# Mutating an antibody Fv against a DUF6455 domain

A phenylalanine, the only aromatic residue at the site, sits among helices rich in acidic side chains on this target, a DUF6455 domain-containing protein from Rhodobacterales. Every structure here, and every gain, loss or tie in binding, was computed rather than measured.

Target sequence: MLNQTVVRKHAALVDRMSDRLGVDLEESAFRGEISPELIPDLVLRCTNCANPEACTRLLDSMEQLEAAPSYCVNRDTLANLR

Starting Fv: VH: QVQLQESGPGLVAPSQSLSITCTVSGFSKRYRQYNWVRQPPGKGLEWLGMIQKDGQTAYNSALKSRLSISKDNSKSQVFLKMNSLHTDDTARYYCARGMLMVARYWGQGTTLTVSS VL: DIVLTQSPASLSASVGETVTITCRASGNVTRLTAWYQQKQGKSPQLLVYYARIEGDGVPSRFSGSGSGTQYSLKINSLQPEDFGSYYCQHPESPHRTFGGGTKLEIK

In silico complex, binder last:
Amino acid sequence: MLNQTVVRKHAALVDRMSDRLGVDLEESAFRGEISPELIPDLVLRCTNCANPEACTRLLDSMEQLEAAPSYCVNRDTLANLR
Amino acid sequence: QVQLQESGPGLVAPSQSLSITCTVSGFSKRYRQYNWVRQPPGKGLEWLGMIQKDGQTAYNSALKSRLSISKDNSKSQVFLKMNSLHTDDTARYYCARGMLMVARYWGQGTTLTVSS
Amino acid sequence: DIVLTQSPASLSASVGETVTITCRASGNVTRLTAWYQQKQGKSPQLLVYYARIEGDGVPSRFSGSGSGTQYSLKINSLQPEDFGSYYCQHPESPHRTFGGGTKLEIK
Repeated sequence: MLNQTVVRKHAALVDRMSDRLGVDLEESAFRGEISPELIPDLVLRCTNCANPEACTRLLDSMEQLEAAPSYCVNRDTLANLR
Repeated sequence: QVQLQESGPGLVAPSQSLSITCTVSGFSKRYRQYNWVRQPPGKGLEWLGMIQKDGQTAYNSALKSRLSISKDNSKSQVFLKMNSLHTDDTARYYCARGMLMVARYWGQGTTLTVSS
Repeated sequence: DIVLTQSPASLSASVGETVTITCRASGNVTRLTAWYQQKQGKSPQLLVYYARIEGDGVPSRFSGSGSGTQYSLKINSLQPEDFGSYYCQHPESPHRTFGGGTKLEIK
């Protein structure tokens, strides 16, 4: 069972990464482009990231991103929703 | 620190229109989904509608014909309009900011009384 | 639209008791269930999201559970500040309905 503190941290990272990429996950679910169940799955995938500190530093420094960093486990999924 | 503040007319006569403004502060430059929720005295929460980052809206189906939600990103404001007011539209009206399918940040709400 | 049925509608309990509030959906829903607490005269506050994840600053005595059509909020060892109303919500598109609420009162 995952630690709740880790899940909360990575929920924030997914939220911030999607924002920087211009992806609105709630809007995509509303339009039927994704299942609403994908959203918590992205958070759970993010908890397996080997580079959360680098991700945090990137998100702290950038208002917009052209692409998620290569280490992001959600990179391809988020790219397809842009 | 994130703050949402609703402001509205307080008292309005039946059949008239309501306009409530939600002013948002303490967020980054990017805006997210915003929701409007109301609560009649002594009753539960009723979702009214939402506006997405790109301006798309969705409304409570029972109220849809009377509701309009819009925003002005340059002023960090979200607006709720409701036409043809009834006395049972008397309620406290909240705006809330979404995060990953949940309403994380809530305003204090503003009370609307619909009475002659 | 999915209809959410909360039970009980009201509940009286003493400080130190453990209570459970339930939320049943009329059809299949996702694990996106959220629980909100509303103290009298205050705005709602997020307690639990994704059925079981406690929000920031929420005491560990609150726990969410459930799957499918049945979800629960458990409050262990009630404190005086826990009295108020509790609402479940399933934020499925296009409508984000709330349950009818549970009013938790001091006995």

HC and LC mark the binder's heavy and light chains, each numbered sequentially. Each trial was compared with the reference, the best design up to that point.

## LC T30F

LC T30, in CDR-L1, packed against target E37. Carrying T30F, the binder was predicted to attach less firmly. No reliable pose emerged, so any clash between the ring and that helix remained a guess.

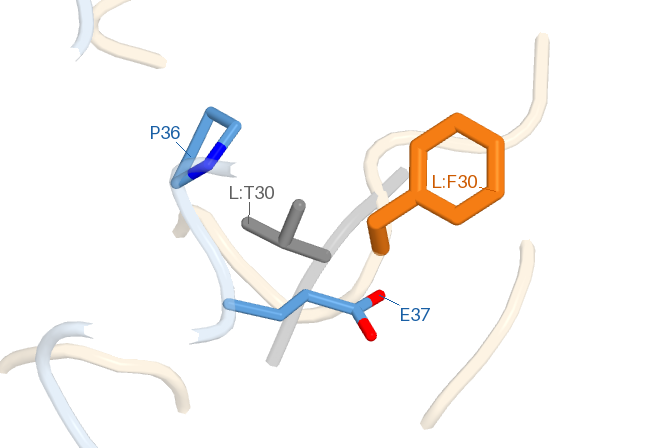
LC T30F near target P36 and E37, with the old side chain gray, the new one orange and the target blue. Only one of the repeated predictions is pictured each time, with dashes for its possible hydrogen bonds; only those that persist from model to model count as bonds in the text.

## LC V29K

Its neighbour LC V29 had no consistent target contact. With V29K included, the binder was expected to track the reference closely. The lysine only grazed target E37, probably too loosely for a useful charge pair. HC Q52 and Q56 picked up target F30, while LC T30 lost E37.

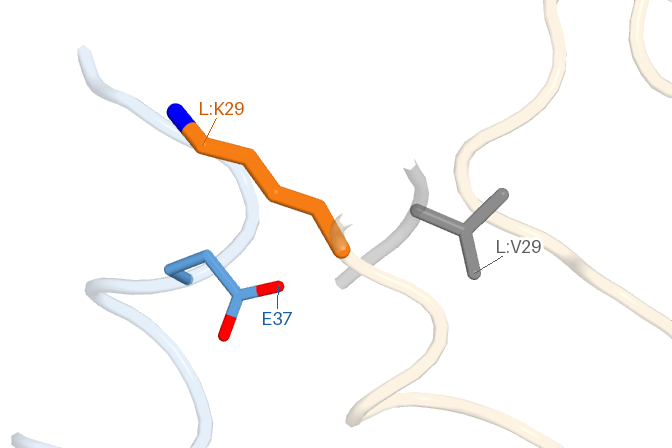
LC V29K beside target E37.

## HC G98F

HC G98, in CDR-H3, just brushed target E26. Swapping in G98F left predicted binding about as good as before. The ring also only skimmed E26, so its bulk apparently added little interface.

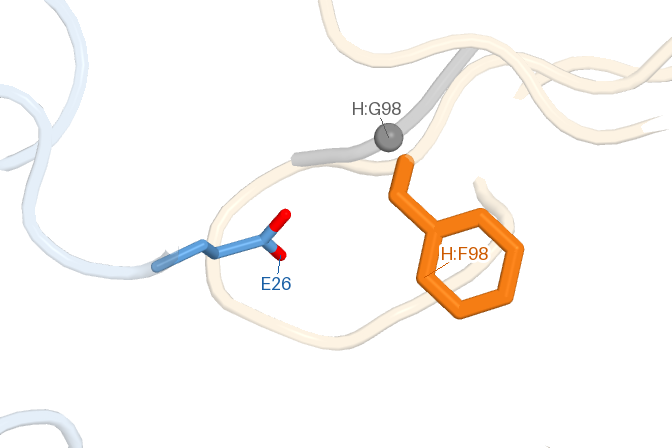
HC G98F beside target E26.

## LC S93T

LC S93, in CDR-L3, rested against target F30. Carrying S93T, the binder attached about as firmly in the model. Threonine held no lasting contact, suggesting that the serine's packing had contributed little.

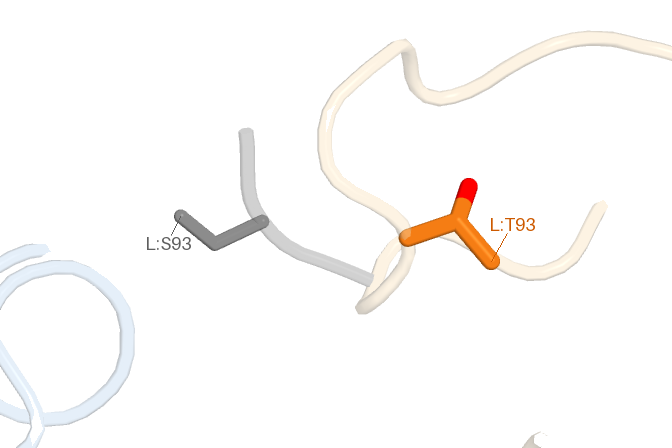
LC S93T, with the old binder overlaid on the new pose and no target residue near enough to draw.

## HC R30W

HC R30, in CDR-H1, packed on target D19, formed a salt bridge with it and hydrogen-bonded to its backbone. With R30W in place, predicted binding stayed close to the reference. Tryptophan found no stable partner, and HC Q52 moved from target E27 to F30, joined by HC Q56. Either that packing compensated or the salt bridge was worth little.

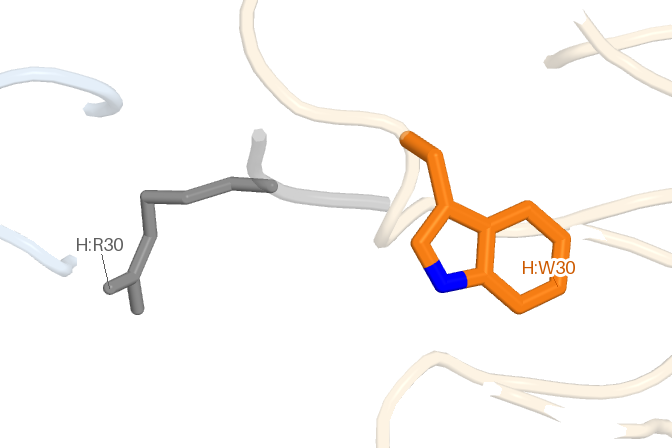
HC R30W, with the old binder overlaid on the new pose and no target residue within drawing range.

## HC D54S + HC M99F

HC D54, in CDR-H2, formed a salt bridge with target R31 but also pressed against the like-charged E27. HC M99, in CDR-H3, packed on target D15. Swapping in D54S + M99F gave a much stronger predicted binder, which became the reference.

S54 hydrogen-bonded to E27, and F99 covered target A11 and A12 as well as D15. HC Q52 gained target F30, though HC R30 now lay near the like-charged target R20. Removing an acid from beside an acid and laying a ring over small helical side chains were both plausible gains, but neither mutation was tested alone.

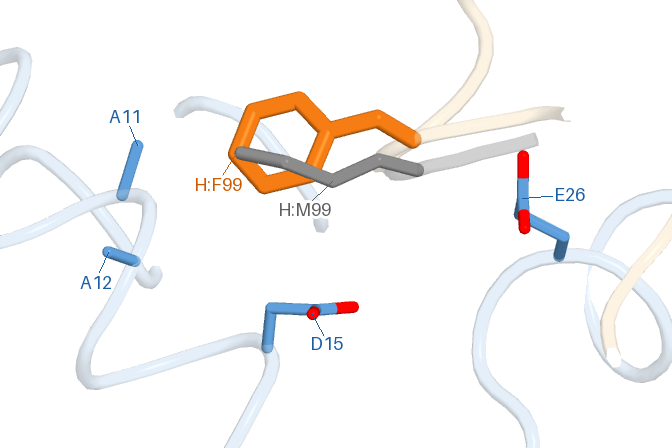
HC M99F with target A11, A12, D15 and E26.

## HC L100P

HC L100, in CDR-H3, packed against target A11, D15 and I39. Carrying L100P, the binder was predicted to hold on about as firmly. Proline kept only I39, and HC M50 lost target F30. New contacts may have made up the difference: HC Q33 hydrogen-bonded to target E26, LC R96 formed a salt bridge with it, and LC Y50 reached I39.

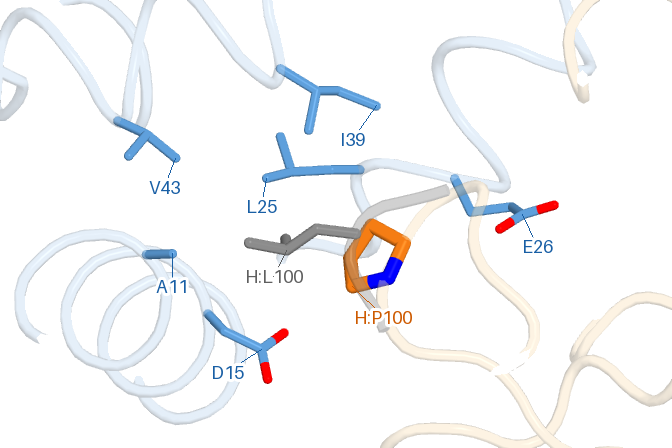
HC L100P among target A11, D15, L25, E26, I39 and V43.

## LC Y49N

LC Y49, a framework residue just before CDR-L2, lightly touched target R8 and A11. With Y49N included, the binder was expected to underperform the reference. Asparagine made no steady contact. CDR-L1 gained contacts with target E37, but the backbone of LC R52 and E54 lost its hydrogen bonds to target Q4, and E54 also let go of R8. The tyrosine may have been positioning that loop.

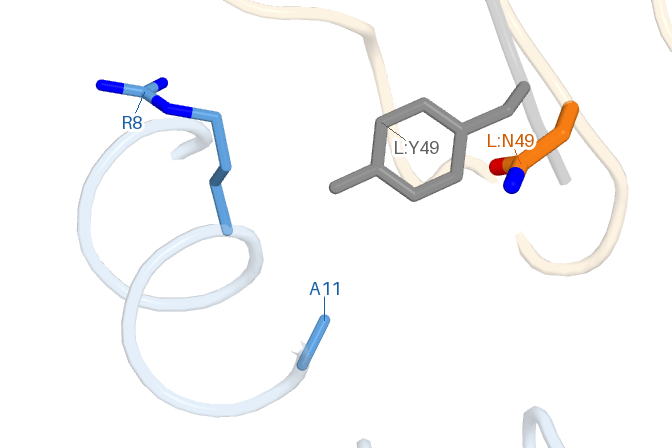
LC Y49N near target R8 and A11.

## HC R32L

HC R32, in CDR-H1, formed a salt bridge with target D15. Swapping in R32L left a weaker predicted binder. Leucine packed on target D19 instead, LC Y49 settled against target A11, and HC R30 moved away from target R20. These changes apparently could not replace the charge pair.

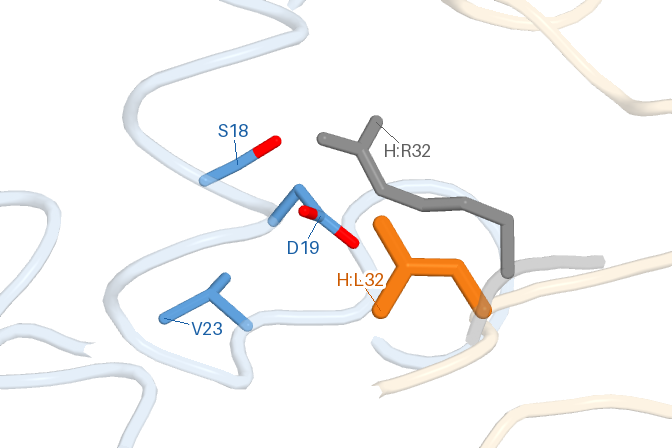
HC R32L near target S18, D19 and V23, with the old binder overlaid on the new pose.

## LC Y49H

In the reference, LC Y49 still sat at the edge of target R8 and A11. Carrying Y49H, the binder was modelled as attaching less firmly. The pose shifted: histidine packed on target V7 and bonded to Q4 through its backbone, and the HC F99 backbone reached target E26. As with asparagine, LC R52 and E54 lost their bonds to Q4, which supported a role for the tyrosine in seating CDR-L2.

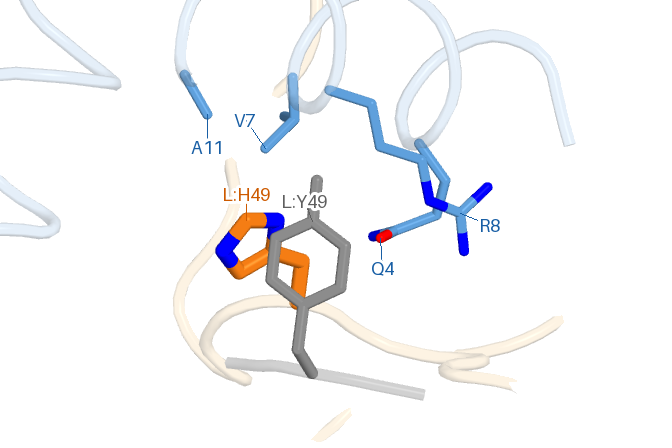
LC Y49H with target Q4, V7, R8 and A11.

## LC R52H

LC R52, in CDR-L2, hydrogen-bonded to target Q4 through its own backbone. With R52H present, computed binding roughly matched the reference. Histidine kept that bond, as might be expected of a contact that does not use the side chain.

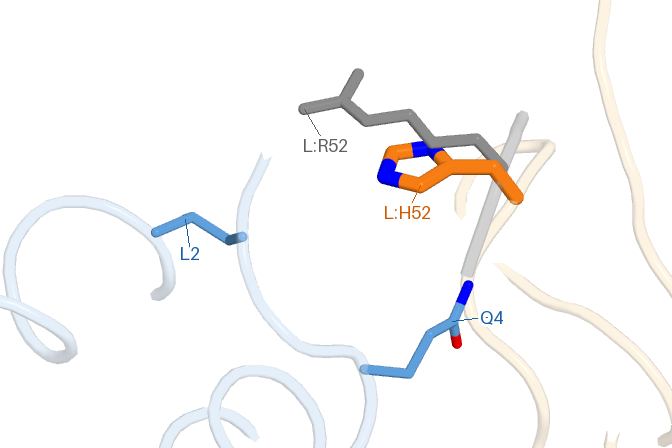
LC R52H near target L2 and Q4.

## LC E54L

LC E54, also in CDR-L2, packed on target Q4 and made backbone hydrogen bonds to Q4 and R8. Swapping in E54L produced a stronger predicted binder, and the mutation was carried into the new reference. Leucine made the same contacts, so these did not explain the gain. Shedding a negative charge that had no salt bridge to the target may have helped.

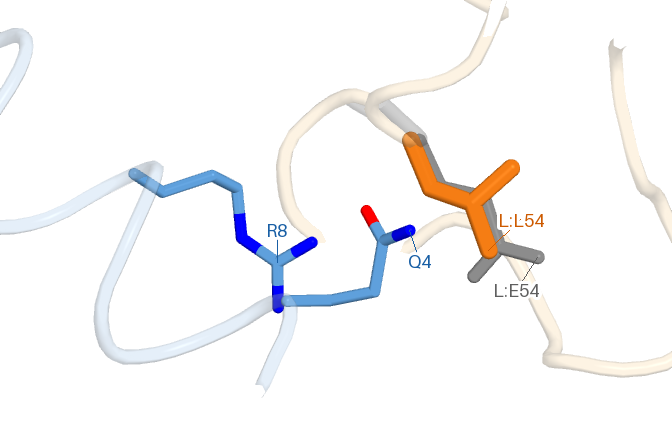
LC E54L with target Q4 and R8.

## HC T57S

HC T57, in CDR-H2, made only glancing contact with target F30. Carrying T57S, the binder was expected to attach with similar firmness. Serine had no persistent contact, and LC L54 stopped packing on target Q4. Neither contact seemed to matter much.

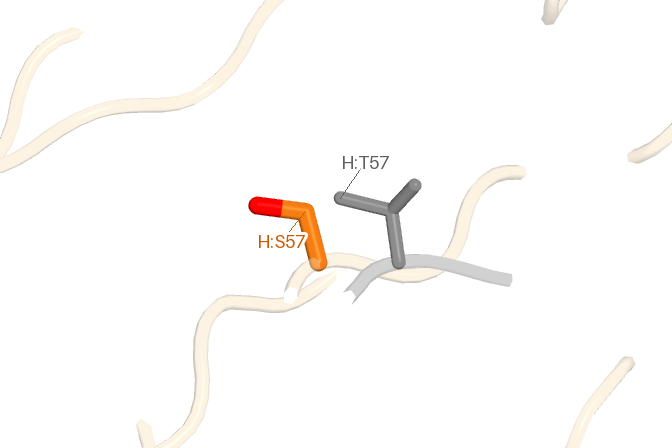
HC T57S, with no target residue close enough to draw.

## HC L100Y

HC L100 still lay against target A11, D15 and I39. With L100Y included, the binder was predicted to fall far below the reference. Tyrosine kept those contacts, hydrogen-bonded to the D15 backbone and used its own backbone to reach target E26. LC P94 gained target F30, but HC F99 lost A11 and LC R31 lost its bond to the target E37 backbone.

Since compact proline had been tolerated, the likeliest reading was that a large, polar-tipped ring crowded this spot and disturbed other contacts. Extra hydrogen bonds did not guarantee a better fit.

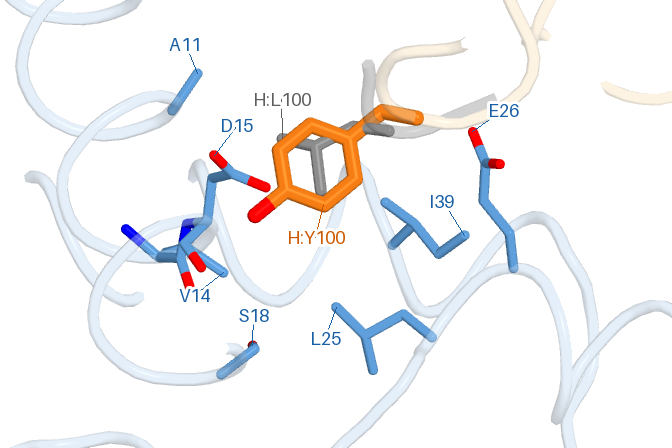
HC L100Y among target A11, V14, D15, S18, L25, E26 and I39.

## LC P94R

LC P94, in CDR-L3, had touched target F30 in the starting design but had no steady contact in the reference. Swapping in P94R made a much stronger predicted binder, and the mutation was kept.

Arginine packed on F30 and hydrogen-bonded to its backbone. LC S93 gained a bond to the target A29 backbone, HC F99 bonded through its backbone to target E26, and HC M101 reached target P36, while LC L54 lost its Q4 packing. The long side chain probably suited a helix end offering both an aromatic surface and free carbonyls, and removing proline may have let the loop settle.

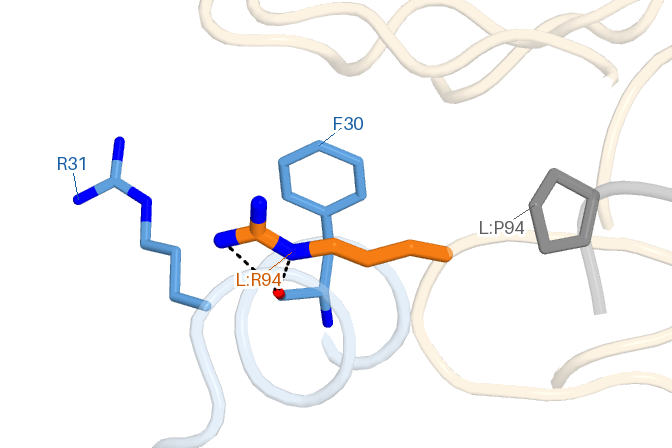
LC P94R with target F30 and R31, with the old binder overlaid on the new pose.

## The resulting design

The best design combined HC D54S + HC M99F + LC E54L + LC P94R. It was predicted to bind far better than the start, with a confidently modelled interface.

Final Fv: VH: QVQLQESGPGLVAPSQSLSITCTVSGFSKRYRQYNWVRQPPGKGLEWLGMIQKSGQTAYNSALKSRLSISKDNSKSQVFLKMNSLHTDDTARYYCARGFLMVARYWGQGTTLTVSS VL: DIVLTQSPASLSASVGETVTITCRASGNVTRLTAWYQQKQGKSPQLLVYYARILGDGVPSRFSGSGSGTQYSLKINSLQPEDFGSYYCQHPESRHRTFGGGTKLEIK

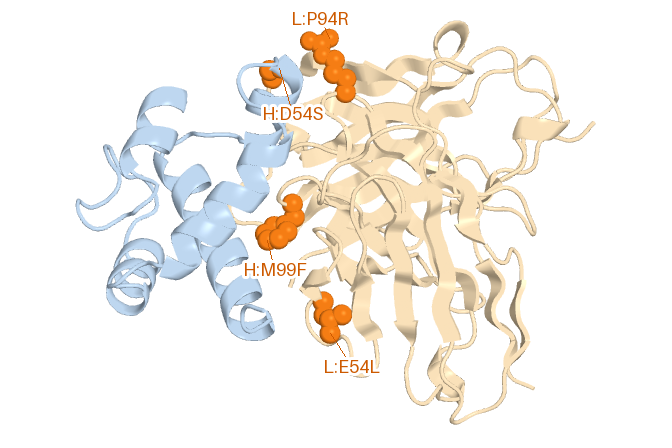
The whole final complex, with the target pale blue, the binder pale orange and side chains that differ from the start as orange spheres.

## What this target wants

The predictions favored surrounding target F30 with CDR-H2 packing and an arginine at LC 94 that also reached its backbone. They favored a positive charge at HC 32 for target D15 and, tested only as a pair, a small neutral hydrogen-bonding residue at HC 54 beside target E27 with an aromatic at HC 99 over target A11 and D15.

At HC 100, facing target I39, leucine or proline served. Along target Q4 and R8, CDR-L2 relied largely on backbone bonds and fared best in the models with tyrosine at LC 49 and leucine at LC 54. HC M101 against target E26 and I39, and the salt bridges from LC R31 to target D41 and LC D56 to target R8, also featured in the final interface, though those residues were never mutated.

The predictions argued against bulky rings at HC 100 or LC 30, shrinking LC Y49, and trading the charge of HC R32 for hydrophobic packing.